# Reading the interface of a minibinder against coatomer subunit zeta

The target is fungal coatomer subunit zeta, part of the COPI vesicle coat. The site is mostly helical, with an acidic patch and a leucine-rich C-terminal stretch, and the binder is a 65-residue pair of helices.

Target sequence: MSPNLSLFSVNALLILGSDGTRIVAKYYVPPHSTSTSQNPYPTLKEQQAFEKGLLGKTVKSTADIILYDNHVVVFRAEGDVVLYVVGGLDENEMMLWQVILGLRDTLQILLKNSVDKRTIIENYDQVALAIEEIVDDGVILETDASAIVQRVSRPPQQDVQLSNIDLSEKGLLNAWEFGKKQLAERLRQGL

Starting binder: SNAMDRIIAQRIREALETILMLEEKIAGLERGSPDYIELKQFYRYFLFLHRQFREAQARRKAAQQ

Backbone model:
Amino acid sequence: MSPNLSLFSVNALLILGSDGTRIVAKYYVPPHSTSTSQNPYPTLKEQQAFEKGLLGKTVKSTADIILYDNHVVVFRAEGDVVLYVVGGLDENEMMLWQVILGLRDTLQILLKNSVDKRTIIENYDQVALAIEEIVDDGVILETDASAIVQRVSRPPQQDVQLSNIDLSEKGLLNAWEFGKKQLAERLRQGL
Amino acid sequence: SNAMDRIIAQRIREALETILMLEEKIAGLERGSPDYIELKQFYRYFLFLHRQFREAQARRKAAQQ
């Protein structure tokens, strides 16, 4: 059976420091992938090599799109970081560009216009949640910054465990113990 | 109390470690599989707790000034 790629659009979403540091790296593999050609960067070393070459070709560029290593890469520099969205050669670049714009605009709102390496790291939880609202396992979900910010700013109402959490200090400690116990039990049962 | 400050700081570090471990495990799972769906729920759970602990820490620091 051929892989179903009808909704899969994004192979990677990266935020790299202009100095070469990895800040955020999300690599996505197409559904039902059984081939290394569909997962070309399965290890940290391969990911880092890709990122180093990509940064070298884009850090001082005024362009916003390149072809690199058999991928279409749209990118945008913001202060001391560069945002990247990577798709396949047959992907619609305008869709990938909408992801970049949604990400940039969302980060500007969440980080109060301080989109830089230090602020992203200090607010990793918000940045990671925002990325989860934009792209889910390679599928573009949302690119409207106002909608993304709204979803990141609220407790997730669809997760019963999160909607019932007492936000007092004691409540948070109880939620921690519950979550760690549940995760430990799940991992003990195997993946 | 000073004990609570230390506990919150510890939970922030532990939450981040859990988040990063979950990111690694999720990256190895097939989209839409039961394990993927379940670990993504844990991932969102610990991202939420990390944020809440950071906000609690900030509130305590402001109150100590």

All structures here are computer models, and all effects on binding are predicted from them rather than measured. Each variant is compared with the parent sequence, meaning the best design so far. Residues numbered above 65 belong to the target, and lower numbers to the binder unless stated otherwise.

## Variant 1

The replacement is R to Y at position 11, in the first helix, where arginine lies against W176 and forms a salt bridge with E177. Predicted stability is essentially unchanged, so the parent sequence stays. Tyrosine keeps W176, reaches L173 and hydrogen-bonds to E177, perhaps offsetting the lost charge pair.

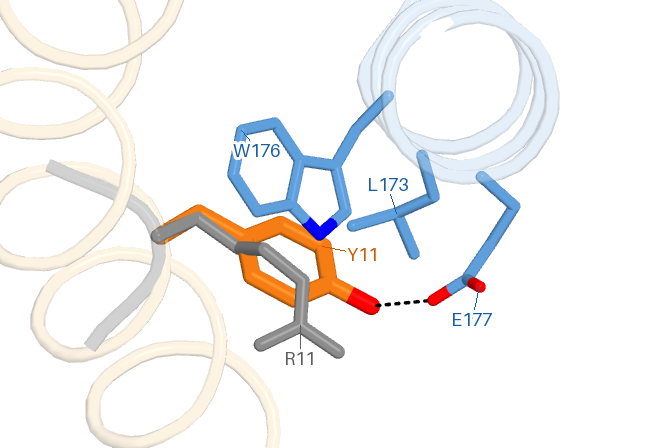
R to Y at position 11 near L173, W176 and E177, with the old side chain gray, the new one orange and target residues blue. Dashes in these pictures mark polar contacts in a single prediction; the text follows the consensus of the predictions, so the two can differ.

## Variant 2

The second helix takes F to Y at position 48, L to F at position 49 and R to E at position 54. F48 sits among P155, P156, L162, I165 and L167, L49 touches A175 and W176, and R54 engages E122, N123 and D125. The set is predicted to be neutral and is not kept. Y48 retains only the prolines, F49 meets I165, L172 and A175, and E54 has no stable partner. The larger F49 may make up for packing lost nearby.

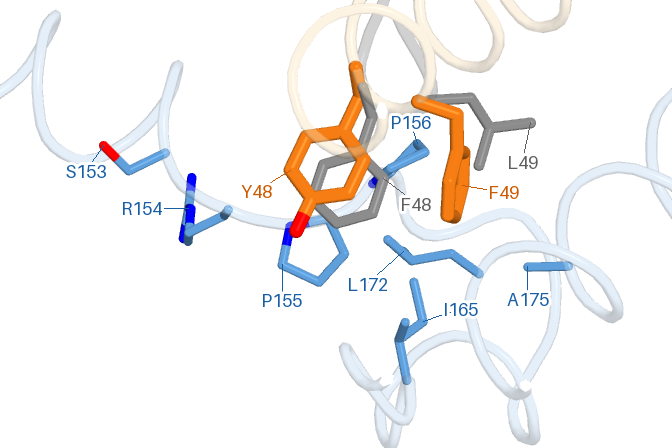
F to Y at position 48 and L to F at position 49, with P155, P156, I165, L172 and A175.

## Variant 3

This variant combines I to V at position 7, R to N at position 59 and R to A at position 60. I7 touches L173, R59 grazes L167, and R60 pairs with E169. The modelled complex is about as stable as before, and the parent sequence stands. Valine still reaches L173, while N59 and A60 disengage, suggesting that these arginines contribute little.

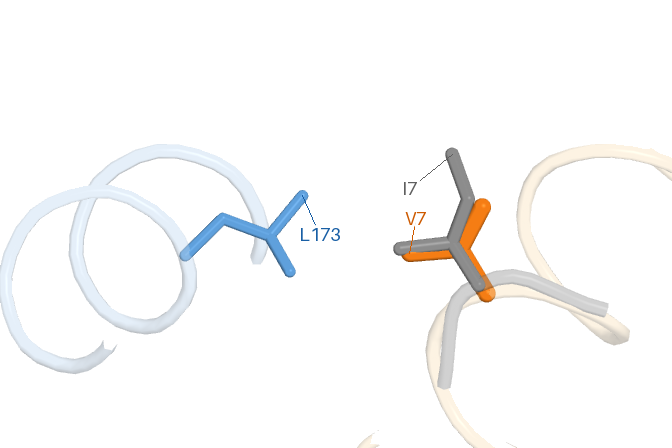
I to V at position 7, beside L173.

## Variant 4

R to K at position 11 comes with E to V at position 38. The old residues form salt bridges with E177 and R186, respectively. The pair is predicted neither to stabilize nor to destabilize the complex, and is dropped. Both bridges disappear, but K11 rests on L173 and W176 and V38 on R186, so nonpolar contact may suffice here.

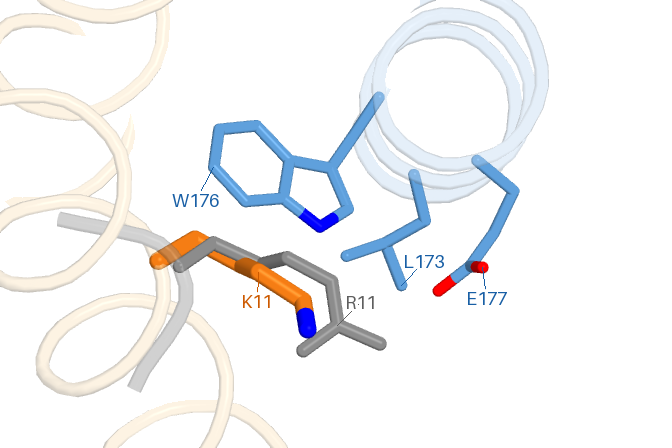
R to K at position 11, with L173, W176 and E177.

## Variant 5

The replacements are R to I at position 11, E to Y at position 14 and I to V at position 19. R11 and E14 flank W176, R11 also pairs with E177, and I19 brushes Y124. Predicted stability holds level, and none is retained. V19 loses contact, but I11 and Y14 both meet W176, whose broad ring seems to accept varied neighbours.

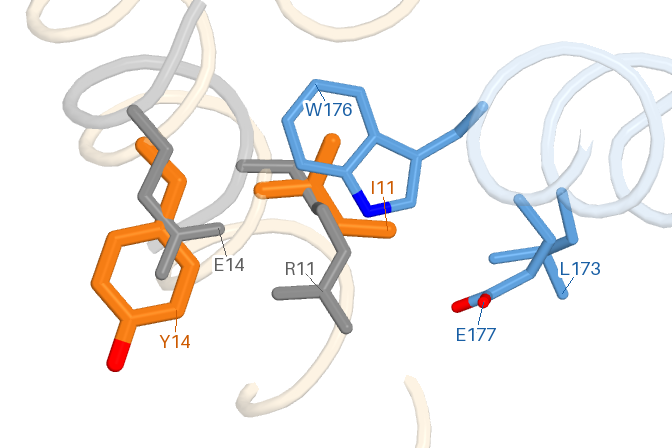
R to I at position 11 and E to Y at position 14, around L173, W176 and E177.

## Variant 6

T to V at position 18 accompanies A to E at position 58. T18 lightly contacts W176, K180 and L183, while A58 has no lasting partner. The prediction shows no real change, leaving the parent sequence in place. V18 only skims W176 and L183, and E58 stays unengaged, which probably explains the indifference.

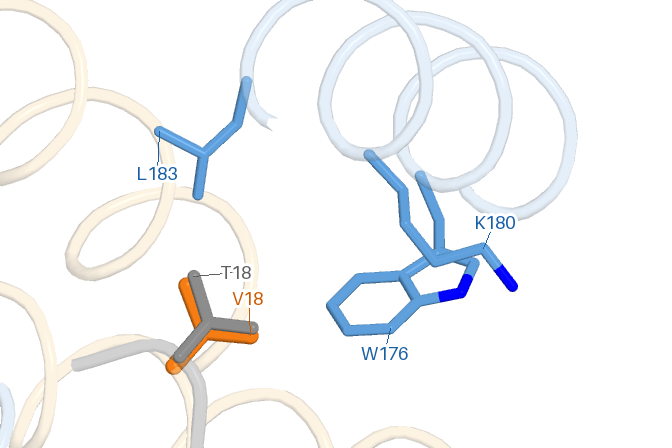
T to V at position 18, near W176, K180 and L183.

## Variant 7

Here T to V at position 18 is made alone, at the fringe of W176, K180 and L183. It is predicted to leave stability much the same and is not adopted. Valine, similar in shape to threonine, keeps those glancing contacts, so the hydroxyl appears dispensable.

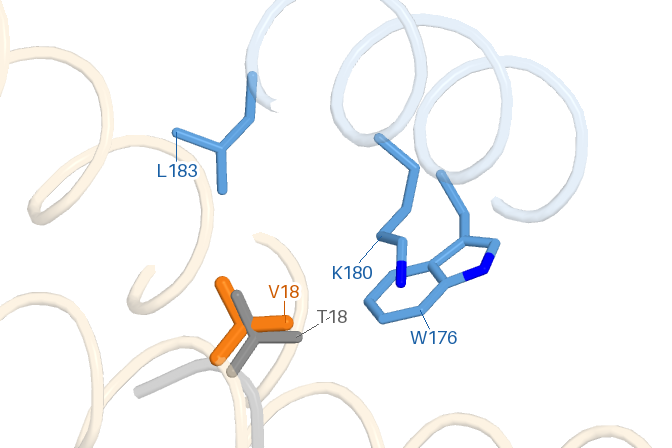
T to V at position 18, with W176, K180 and L183.

## Variant 8

The replacement is Q to E at position 52, where glutamine lies against L167 and L172. It is predicted to stabilize the complex and enters the parent sequence. Glutamate touches the same leucines; elsewhere, a backbone hydrogen bond appears between R51 and D125, and M21 leaves L187. That bond also appears in neutral variants, so the contacts do not explain the gain.

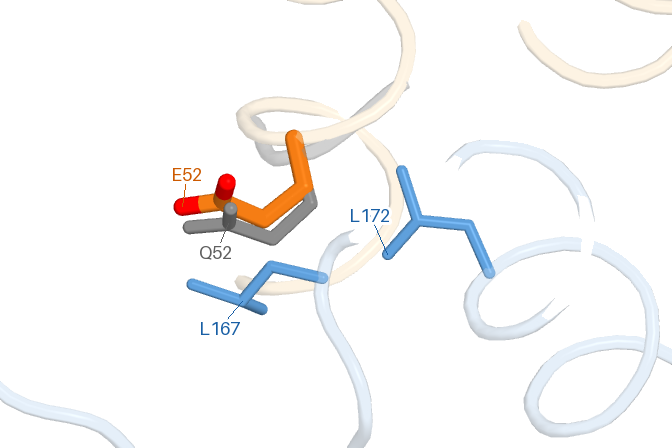
Q to E at position 52, beside L167 and L172.

## Variant 9

R to F at position 31, in the loop, joins L to V at position 47. R31 forms a salt bridge with D137, and L47 nestles against D125, A128 and L129. Together they are predicted to destabilize the complex, and are discarded. F31 touches the target's P31 and D137 without a charge pair, while V47 reaches only L129. Either loss could be responsible, and new packing of L16, I19 and L20 on Y124 does not rescue the variant.

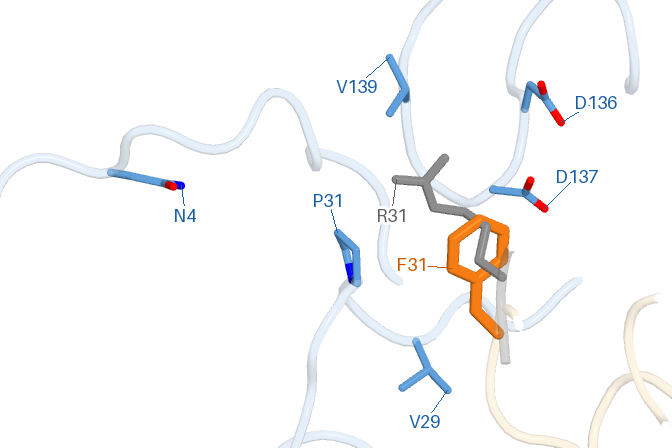
R to F at position 31, with target residues including P31, D136 and D137.

## Variant 10

Next come L to I at position 22 and R to Q at position 59. L22 rests on L183, and R59 just reaches L167. Computed stability hardly moves, so neither is kept. I22 loosens from L183 and Q59 disengages, although new hydrogen bonds from K25 to the L191 backbone and from Y36 to D137 may compensate.

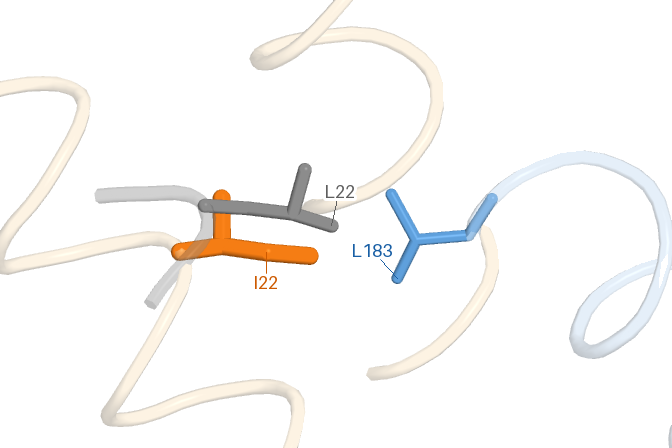
L to I at position 22, next to L183.

## Variant 11

This variant carries T to V at position 18, Y to W at position 36 and R to K at position 44. In the current parent sequence, T18 hydrogen-bonds to K180, Y36 touches D137, and R44 touches P156. The combination is predicted to stabilize the complex, and all three are carried forward. V18 makes only light contacts and W36 and K44 no steady ones, but L16, I19 and L20 settle onto Y124. The benefit may therefore be indirect, and no single replacement can be credited.

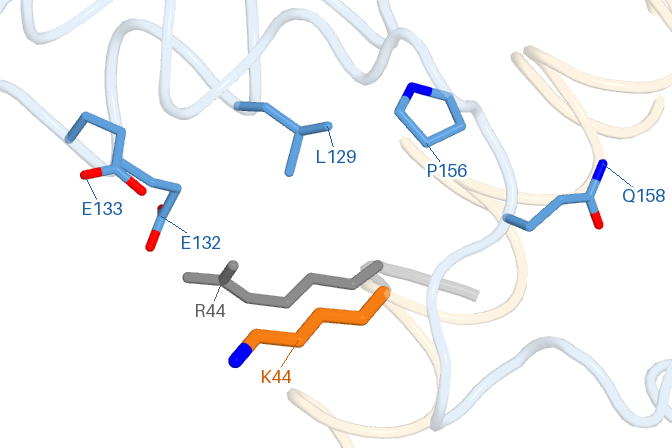
R to K at position 44, with L129, E132, E133 and P156.

## Variant 12

The replacement is Y to L at position 45. Tyrosine contacts I165, A175 and G179 and hydrogen-bonds to the A175 backbone. The complex is predicted to be about equally stable, and tyrosine stays. Leucine exchanges all of this for contact with L162, so the contacts give no clear reason for the tolerance.

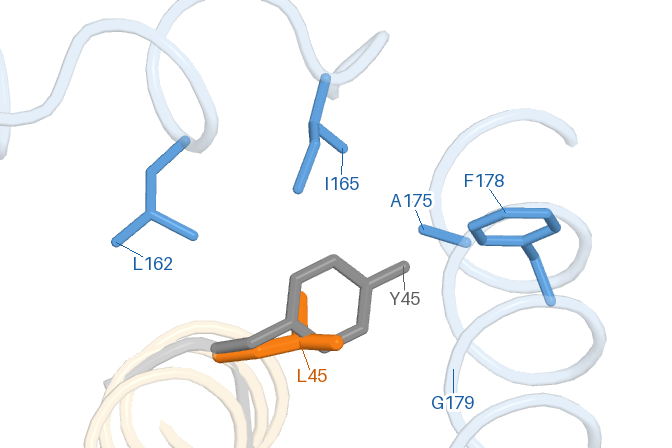
Y to L at position 45, among L162, I165, A175 and G179.

## Variant 13

L to I at position 20 alters a residue lying against Y124. This is predicted to destabilize the complex severely, so leucine remains. Isoleucine has no steady target contact, and L16 and I19 also leave Y124. Branching closer to the backbone may disturb how this whole helical face fits the ring.

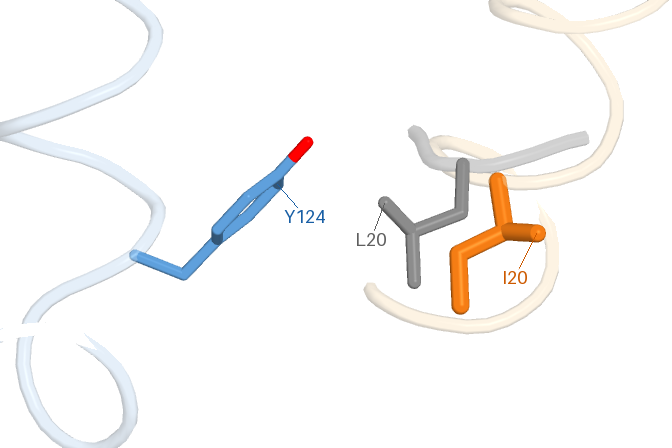
L to I at position 20, beside Y124.

## Variant 14

Q to G at position 41 is paired with F to T at position 42. Q41 has no regular partner, whereas F42 lies across Q182, L183 and R186. The pair is predicted to stabilize the complex and joins the parent sequence. G41 stays unengaged and T42 merely grazes L183, which now meets V18 and M21 instead of L22. K25 also hydrogen-bonds to the L191 backbone. Removing the ring may let the first helix reseat, though glycine's part cannot be separated.

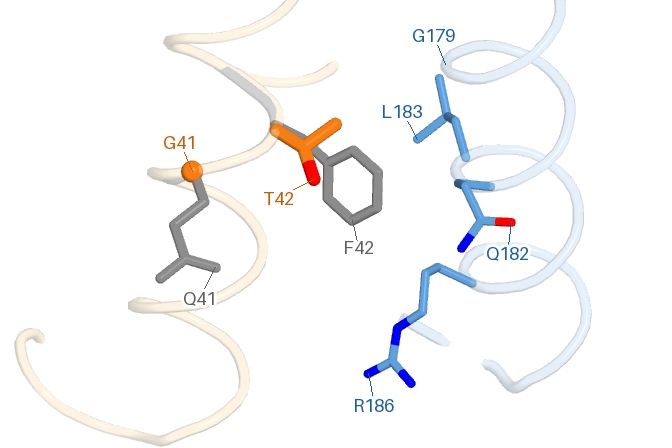
Q to G at position 41 and F to T at position 42, with G179, Q182, L183 and R186.

## Variant 15

The replacements are Y to G at position 43, R to K at position 54 and R to K at position 60. Y43 hydrogen-bonds to the target's K26, R54 engages N123 and D125, and R60 pairs with E169. A large destabilization is predicted, and the set is rejected. G43 contacts nothing, K54 holds only the E122 backbone, and K60 keeps its salt bridge. Since positions 54 and 60 tolerate harsher changes in earlier combinations, suspicion falls on G43, which loses the hydrogen bond and may weaken the helix.

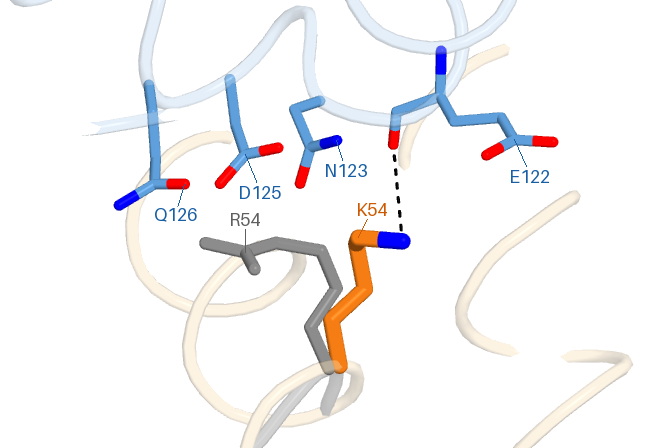
R to K at position 54, near E122, N123, D125 and Q126.

## The resulting design

Variant 14 is the best overall, and is predicted to form a far more stable complex than the starting binder. Its new residues are V18, W36, G41, T42, K44 and E52.

Final binder: SNAMDRIIAQRIREALEVILMLEEKIAGLERGSPDWIELKGTYKYFLFLHREFREAQARRKAAQQ

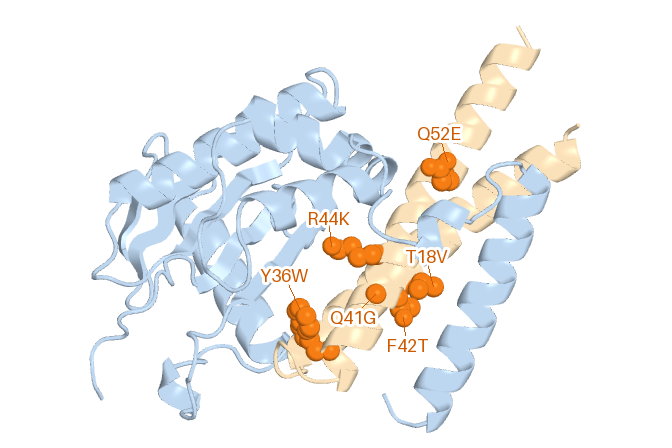
The final complex, with the target pale blue, the binder pale orange and side chains that differ from the start as orange spheres.

## What this target wants

The predictions favor a hydrophobic face on the second helix. Y45, F46, F48, L49 and F53 cover the target from P156 to L183, while L47 meets A128 and L129. Positions 45, 48 and 49 accept the other bulky residues tried; 46 and 53 are untested. On the first helix, the models favor aliphatic residues at 16, 19 and 20 against Y124, especially leucine at 20, with V18 and M21 against L183.

Around this core, the favored design pairs basic residues at 31, 40, 44 and 54 with the acidic patch, and offers E23 and Y43 to the target's K26. Glutamate at 52 and the small pair at 41 and 42 are predicted to help, whereas the salt bridges at 11, 38 and 60 appear negotiable. The predictions argue most directly against isoleucine at 20. They also disfavor phenylalanine at 31 combined with valine at 47, and glycine at 43 combined with lysines at 54 and 60.